Nanobody variants against a DUF1311 domain-containing protein

Target, a DUF1311 domain-containing protein from Acetobacteraceae: MTARLLCLLLTLLASLPAAAQEPCPARRNVDCAGAARAIDAAIAADPWLAIMDRAQRMRLDELAPLLGAESAAELAAQQAAWRRSLSRNLFFHPDGTLDAPDPRAVLRAAMEYRLMQLIRIEHDPSASIDGIWAGVQGEVTVEILGAGSYRISAGTADINNLAWTCGYEGEGESTRVEWLETRDGALELRREGVMLRVRMNLPQANGFCGAAGSLSGLFFRIGDVR

Starting nanobody, numbered sequentially rather than by an antibody scheme: QWQLVESGGGLVQAGGSLRLSCTASGFSIGQPWPGWYRQTAGNEREWVAFIFFEGLTIYADSVEGRFTISRDNAKNTVYLQMNSLKPEDTAVYYCAAHRFDTDTNEFYDYWGQGTPVTVSS

This is the structural model for those sequences.
Amino acid sequence: MTARLLCLLLTLLASLPAAAQEPCPARRNVDCAGAARAIDAAIAADPWLAIMDRAQRMRLDELAPLLGAESAAELAAQQAAWRRSLSRNLFFHPDGTLDAPDPRAVLRAAMEYRLMQLIRIEHDPSASIDGIWAGVQGEVTVEILGAGSYRISAGTADINNLAWTCGYEGEGESTRVEWLETRDGALELRREGVMLRVRMNLPQANGFCGAAGSLSGLFFRIGDVR
Amino acid sequence: QWQLVESGGGLVQAGGSLRLSCTASGFSIGQPWPGWYRQTAGNEREWVAFIFFEGLTIYADSVEGRFTISRDNAKNTVYLQMNSLKPEDTAVYYCAAHRFDTDTNEFYDYWGQGTPVTVSS
């Protein structure tokens, strides 16, 4: 590599914008980088939490080639957001160090639940649109009622600090292959390979969310309706 | 009332195989997340293998490719098949099952009493 090419590569790397920092879900007056380091250290220091963390990473690696590039990227982004959300139920000093009590119960509960979700993720793009669909923000249930009709239930929340929640229940019909629309016009559900895309239609969806809330997003199939 | 009982340990020559069993009573092995640890004299317990919901398995780097964890829910039993054993695998092997109950916010960590394994050179 010539000195000019190496210099241009170093210049390009130096001039790239830093990746946007996601907001720290912890308290407003907490060092977010410190809080993240404290959580990482707590996970690494507890043998069971470290096992949970490794199991989540191995499952994500297993899923990536099965989901396809676009869905794998979405799952990775959701996992990063979920990892940042771990701070929301913990207490921190302003410098980001953990403020007693023991964080292990909160972390174990969250990490075990997330691992169970990850294990249940299905990767069959031909699976039917009915089922339980999950993301880190919530769940959508699509239940067959017969005659082309479905019951749709959905719940989402702000994963950062629970500043908003959304809830929906209603009925809908298939309007074309891989598409459902609710009868009230509030939601449109579309299969995108292994994912379900939900879109809120305003103003029909007014009243289902707190301020700034949304039912819109991407979800992965995790099982059949029981 | 709950119990984990290990069996199958013993003396084996290097390159040999052993199958450890761990049977639960008082709770279902399918509910907690079962696995194996081992401990050599004077050291802390180290994890060996775990089997998770629907069959996801993980292994410590030192045993990957040689050990296999499996579960039989009908027998309430988890197994560790140990192949290509090395003298470094000599330890007391402990069955464990870990669970956090979100309804009670309590840890339920179950441990067996251990089964010794000696691998001679």

Every structure, gain and loss described here is a computational estimate, not a measurement.

1. What does p.Asp109Glu in CDR3 do to the starting design? Prediction: It gives a far poorer predicted binder. Binder Asp109 forms a salt bridge with target Arg108, but with glutamate the nanobody cannot be placed reliably on the target. The charge is the same, so the extra length may be what suits this site badly.

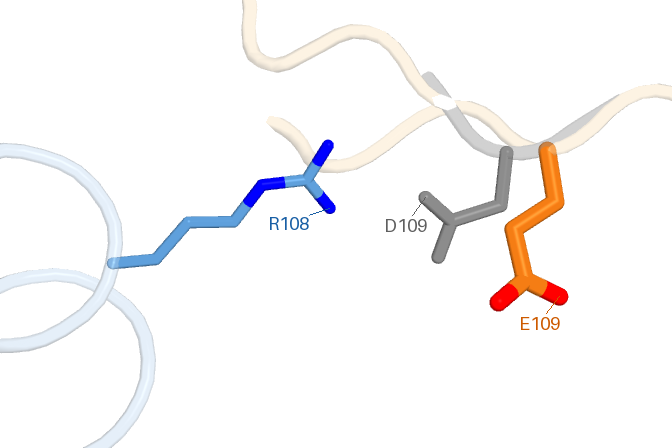
Close-up of p.Asp109Glu with target Arg108, showing the old side chain in gray, the new one in orange and the target in blue. These views use one predicted model apiece and draw its polar contacts as dashes; a bond that most other predictions lack is treated as absent in the text.

2. How does p.Ile58Trp in CDR2 fare? Prediction: This variant is much less likely to bind, by the model. Binder Ile58 rests against target Ile51, Ala55 and Met58, whereas the variant has no dependable modelled arrangement. The indole ring is probably too bulky for this stretch of helix.

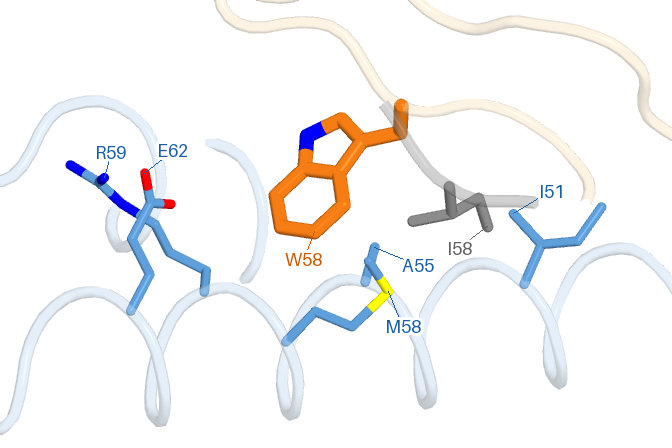
The p.Ile58Trp change with target Ile51, Ala55, Met58, Arg59 and Glu62.

3. What follows from p.Phe52Ser in CDR2? Prediction: The change is expected to reduce affinity sharply. Binder Phe52 lies among target Ile51, Met52, Ala55 and Leu115, and with serine no convincing complex emerges. A small polar side chain presumably leaves this hydrophobic patch uncovered.

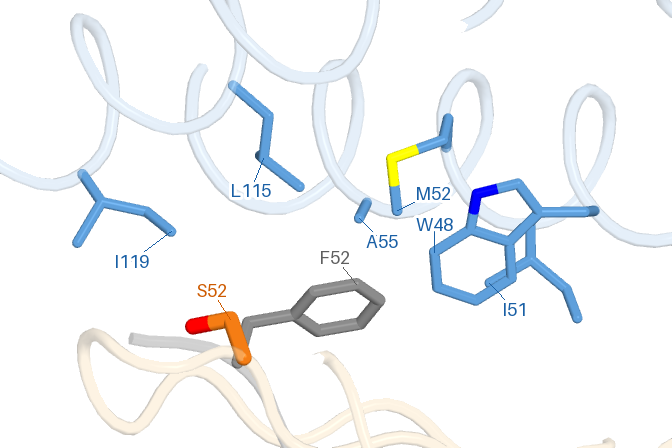
The p.Phe52Ser variant laid onto the earlier design's pose, with target Trp48, Ile51, Met52, Ala55, Leu115 and Ile119.

4. What is the effect of p.His98Arg in CDR3? Prediction: The result is a poorer predicted binder, so the start remains the best design so far. Arginine keeps histidine's contact with target Trp48 and adds a salt bridge to target Glu112, but it also brings positive charge close to target Arg108. Elsewhere some contacts form and others break, including that of binder Phe100 with target Ala109. Repulsion and rearrangement may outweigh the new bridge.

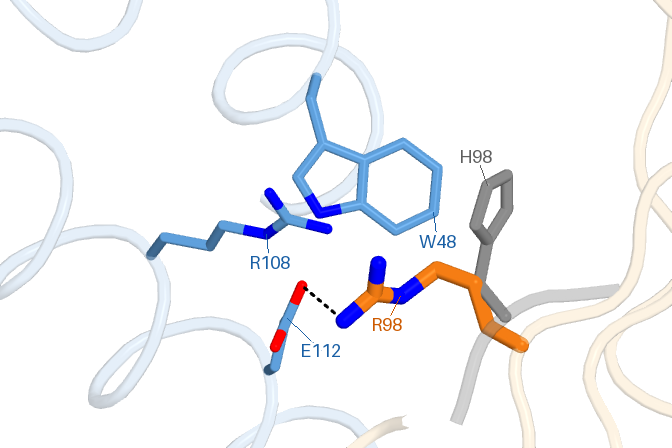
The p.His98Arg change with target Trp48, Arg108 and Glu112, the old binder laid onto the new pose.

5. How does the design respond to p.Glu54Arg in CDR2? Prediction: The change is expected to enhance affinity, and it is carried forward. Both side chains touch target Ile119, so the contacts do not explain the gain. One possibility is that a positive charge sits more comfortably than a negative one in the neighbourhood of target Glu122.

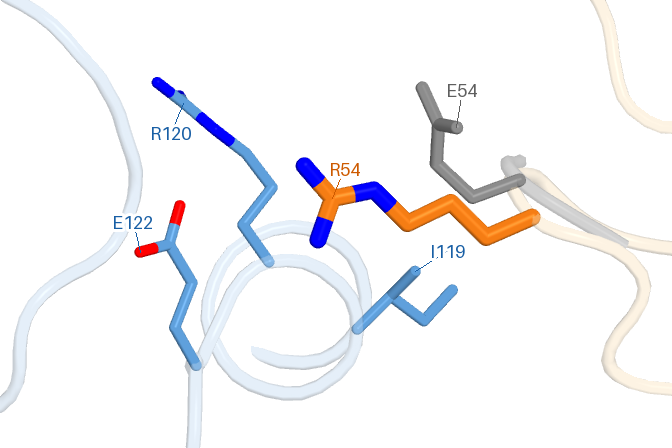
The p.Glu54Arg change with target Ile119, Arg120 and Glu122.

6. What happens when p.Ile58Leu is added in CDR2? Prediction: By the model, binding becomes much less likely than for the best design so far. Leucine still meets target Ile51 and Met58 but trades target Ala55 for target Arg54. Binder Trp33 also loses target Glu112, and binder Trp47 loses target Arg54. Since both leucine and tryptophan fare badly, the site seems to need isoleucine's shape as well as its hydrophobicity.

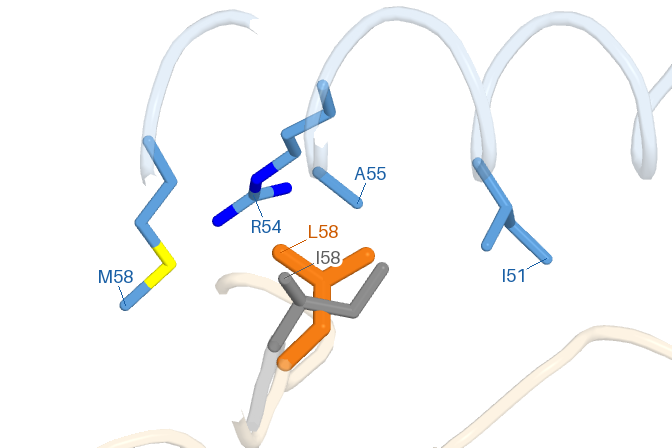
The p.Ile58Leu change with target Ile51, Arg54, Ala55 and Met58.

7. What comes of p.Leu56Phe in CDR2? Prediction: This is a better predicted binder and becomes the best design so far. Leucine touches target Ala55 and Ile119; phenylalanine keeps both and reaches target Met58 and Arg59, plausibly covering more of the helical surface. Binder Tyr37 now meets target Ile51, which binder Ile58 releases. Binder Phe52 gains target Ile119, and binder Arg54 hydrogen-bonds to the backbone of target Arg120.

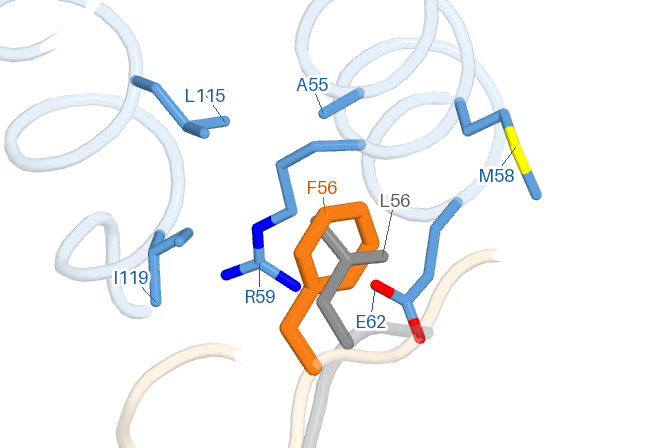
The p.Leu56Phe change with target Ala55, Met58, Arg59, Glu62, Leu115 and Ile119.

8. How does p.His98Leu in CDR3 compare? Prediction: A large drop in affinity is expected. Leucine preserves the contact with target Trp48, but binder Asp109 loses its salt bridge to target Arg108, and binder Tyr37 parts from target Ile51. Taken with the arginine variant, this suggests that histidine's compact, polar ring supports the surrounding contacts in a way neither replacement does.

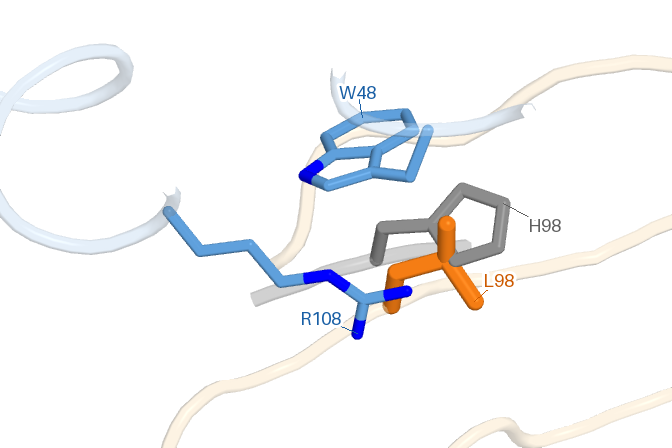
The p.His98Leu change with target Trp48 and Arg108.

9. What does p.Phe107Tyr in CDR3 do? Prediction: The model makes this variant less likely to bind. Binder Phe107 lies against target Ala105 and Arg108. Tyrosine retains only Arg108, while binder Phe100 picks up Ala105. The added hydroxyl may keep the ring from settling against the small, nonpolar alanine.

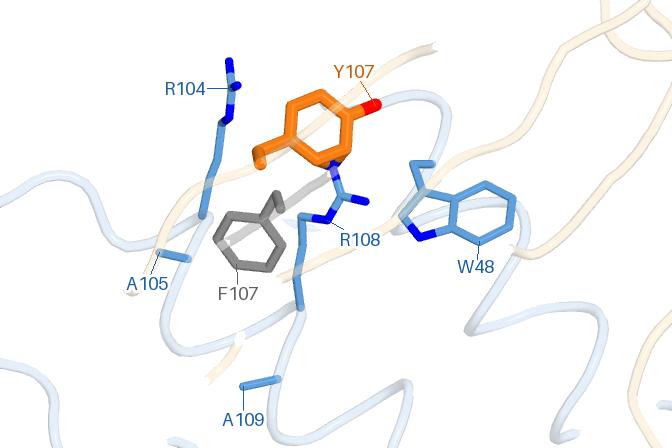
The p.Phe107Tyr change with target Trp48, Arg104, Ala105, Arg108 and Ala109.

10. Where does p.Asp109Leu in CDR3 lead? Prediction: It yields a much poorer predicted binder. The salt bridge to target Arg108 disappears, and leucine finds no lasting partner. Binder Tyr37 loses target Ile51, and binder Phe107 loses target Ala105. With glutamate also disfavored, the position appears to need both negative charge and a short side chain.

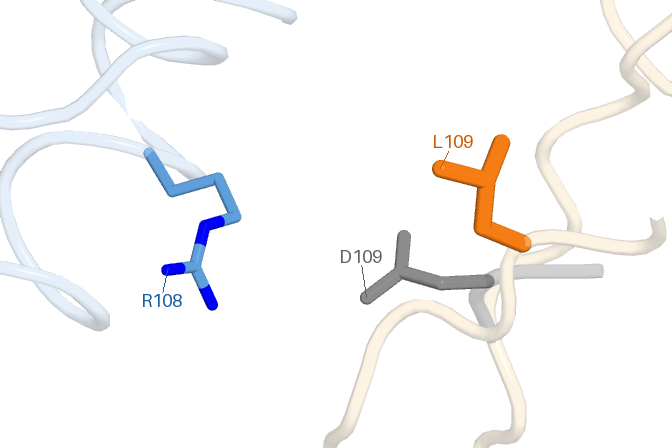
The p.Asp109Leu change with target Arg108.

11. What about p.Phe107Leu in CDR3? Prediction: This change is expected to reduce affinity greatly. Like tyrosine, leucine keeps target Arg108 and gives up target Ala105, and here the nanobody also moves on the target. A flat aromatic ring may help hold it in place, which would fit the smaller penalty for tyrosine.

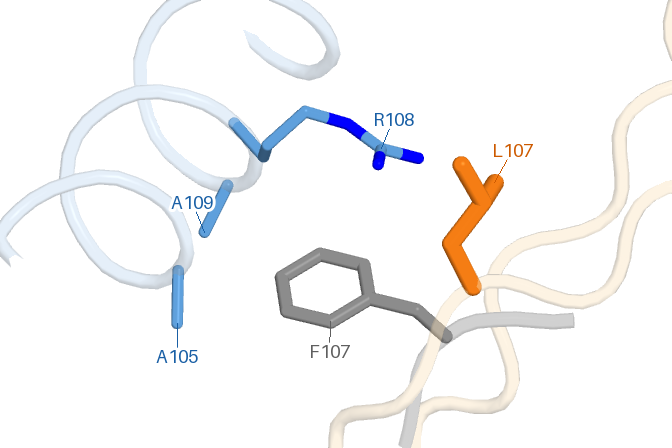
The p.Phe107Leu change with target Ala105, Arg108 and Ala109.

12. How does p.Phe52Glu in CDR2 turn out? Prediction: The nanobody is far less likely to bind, by the model. In the best design so far, Phe52 contacts target Met52, Ala55, Leu115 and Ile119; with glutamate, the nanobody's placement is uncertain. Burying a charge among these residues is probably costly, and, as with serine, the ring's hydrophobic surface is lost.

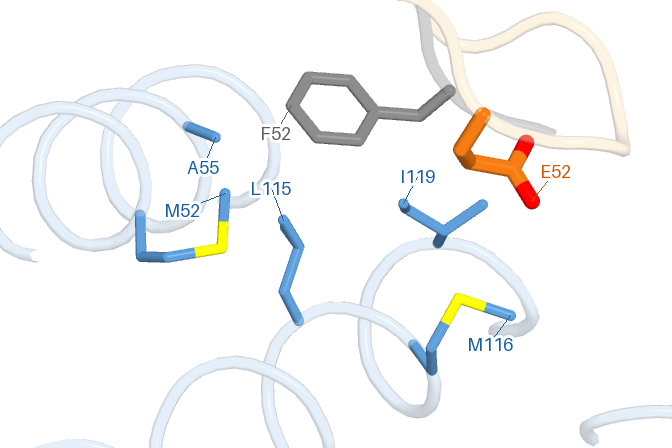
The p.Phe52Glu change with target Met52, Ala55, Leu115, Met116 and Ile119.

13. What results from p.Phe53Ser in CDR2? Prediction: The variant is more likely to bind, by the model, and the change is kept. Phenylalanine touches target Met116, Ile119 and Arg120, while serine touches only Met116. Over in CDR3, binder Tyr108 gains a backbone hydrogen bond to target Arg108. The reduced local contact does not explain the gain, though removing bulk may let the rest of the nanobody settle better.

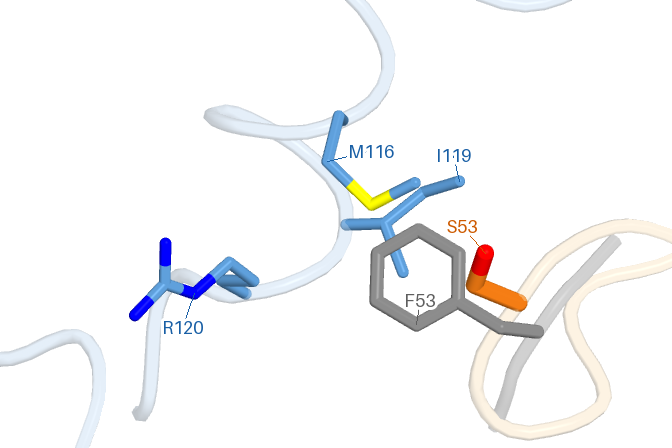
The p.Phe53Ser change with target Met116, Ile119 and Arg120.

14. What is the outcome of p.Trp33Tyr in CDR1? Prediction: It makes a far poorer predicted binder than the best design so far. Binder Trp33 spans target Trp48, Met52, Glu112, Leu115 and Met116, and tyrosine misses Met52 and Leu115. Backbone hydrogen bonds also vanish, from binder Arg99 and Tyr108 to target Arg108 and from binder Phe100 to target Glu112. The larger indole likely both fills the hydrophobic patch and braces CDR3.

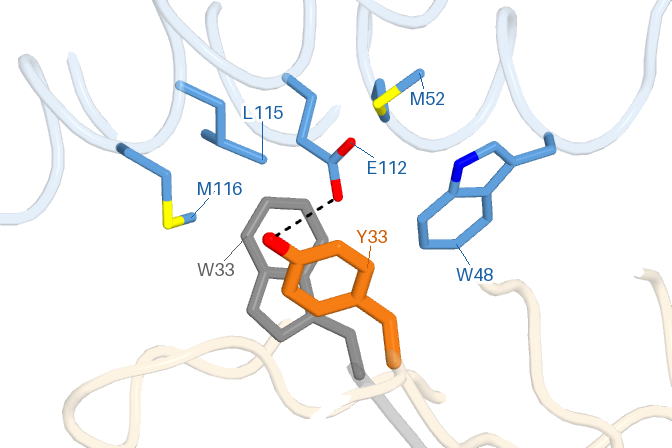
The p.Trp33Tyr change with target Trp48, Met52, Glu112, Leu115 and Met116.

Which design is best overall? The one carrying p.Glu54Arg, p.Leu56Phe and p.Phe53Ser, all in CDR2. It is a far better predicted binder than the start, and its interface is modelled with confidence.

Final sequence: QWQLVESGGGLVQAGGSLRLSCTASGFSIGQPWPGWYRQTAGNEREWVAFIFSRGFTIYADSVEGRFTISRDNAKNTVYLQMNSLKPEDTAVYYCAAHRFDTDTNEFYDYWGQGTPVTVSS

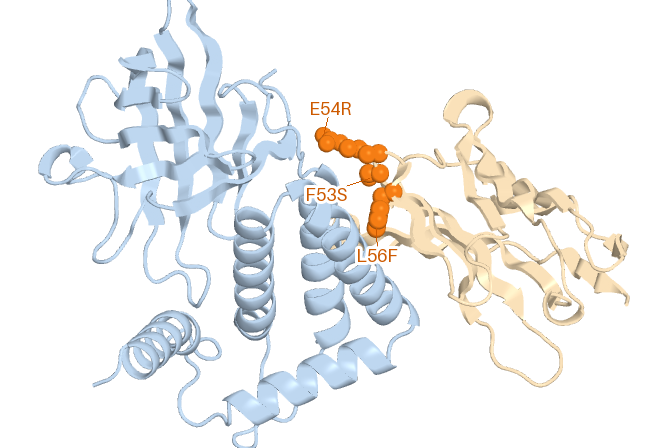
The whole final complex, with the target in pale blue, the binder in pale orange and the side chains that differ from the start as orange spheres.

What does this target want from a binder? The predictions favor closely fitted hydrophobic side chains over the target's helical surface around Trp48, Met52, Ala55, Met58, Leu115 and Ile119. On the binder, that means large aromatics at Trp33, Phe52 and Phe56, and the beta-branched shape of Ile58. Binder Tyr37, Trp47 and Phe50 cover target Ile51, and binder Asp61 pairs with target Arg54, although no variant tests these positions.

Around target Arg108, the predictions favor binder Asp109 for a short acidic partner, Phe107 for an unsubstituted ring and His98 for a compact polar one, together with CDR3's backbone hydrogen bonds. Near target Met116 to Arg120, they prefer serine to phenylalanine at binder position 53, and arginine to glutamate at 54.

They disfavor small polar or acidic residues at binder position 52, extra bulk at 58, arginine or leucine at 98, and loss of the charge at 109. Even conservative changes at 33, 58, 107 and 109 are expected to reduce affinity, so shape appears to matter there as much as chemical class.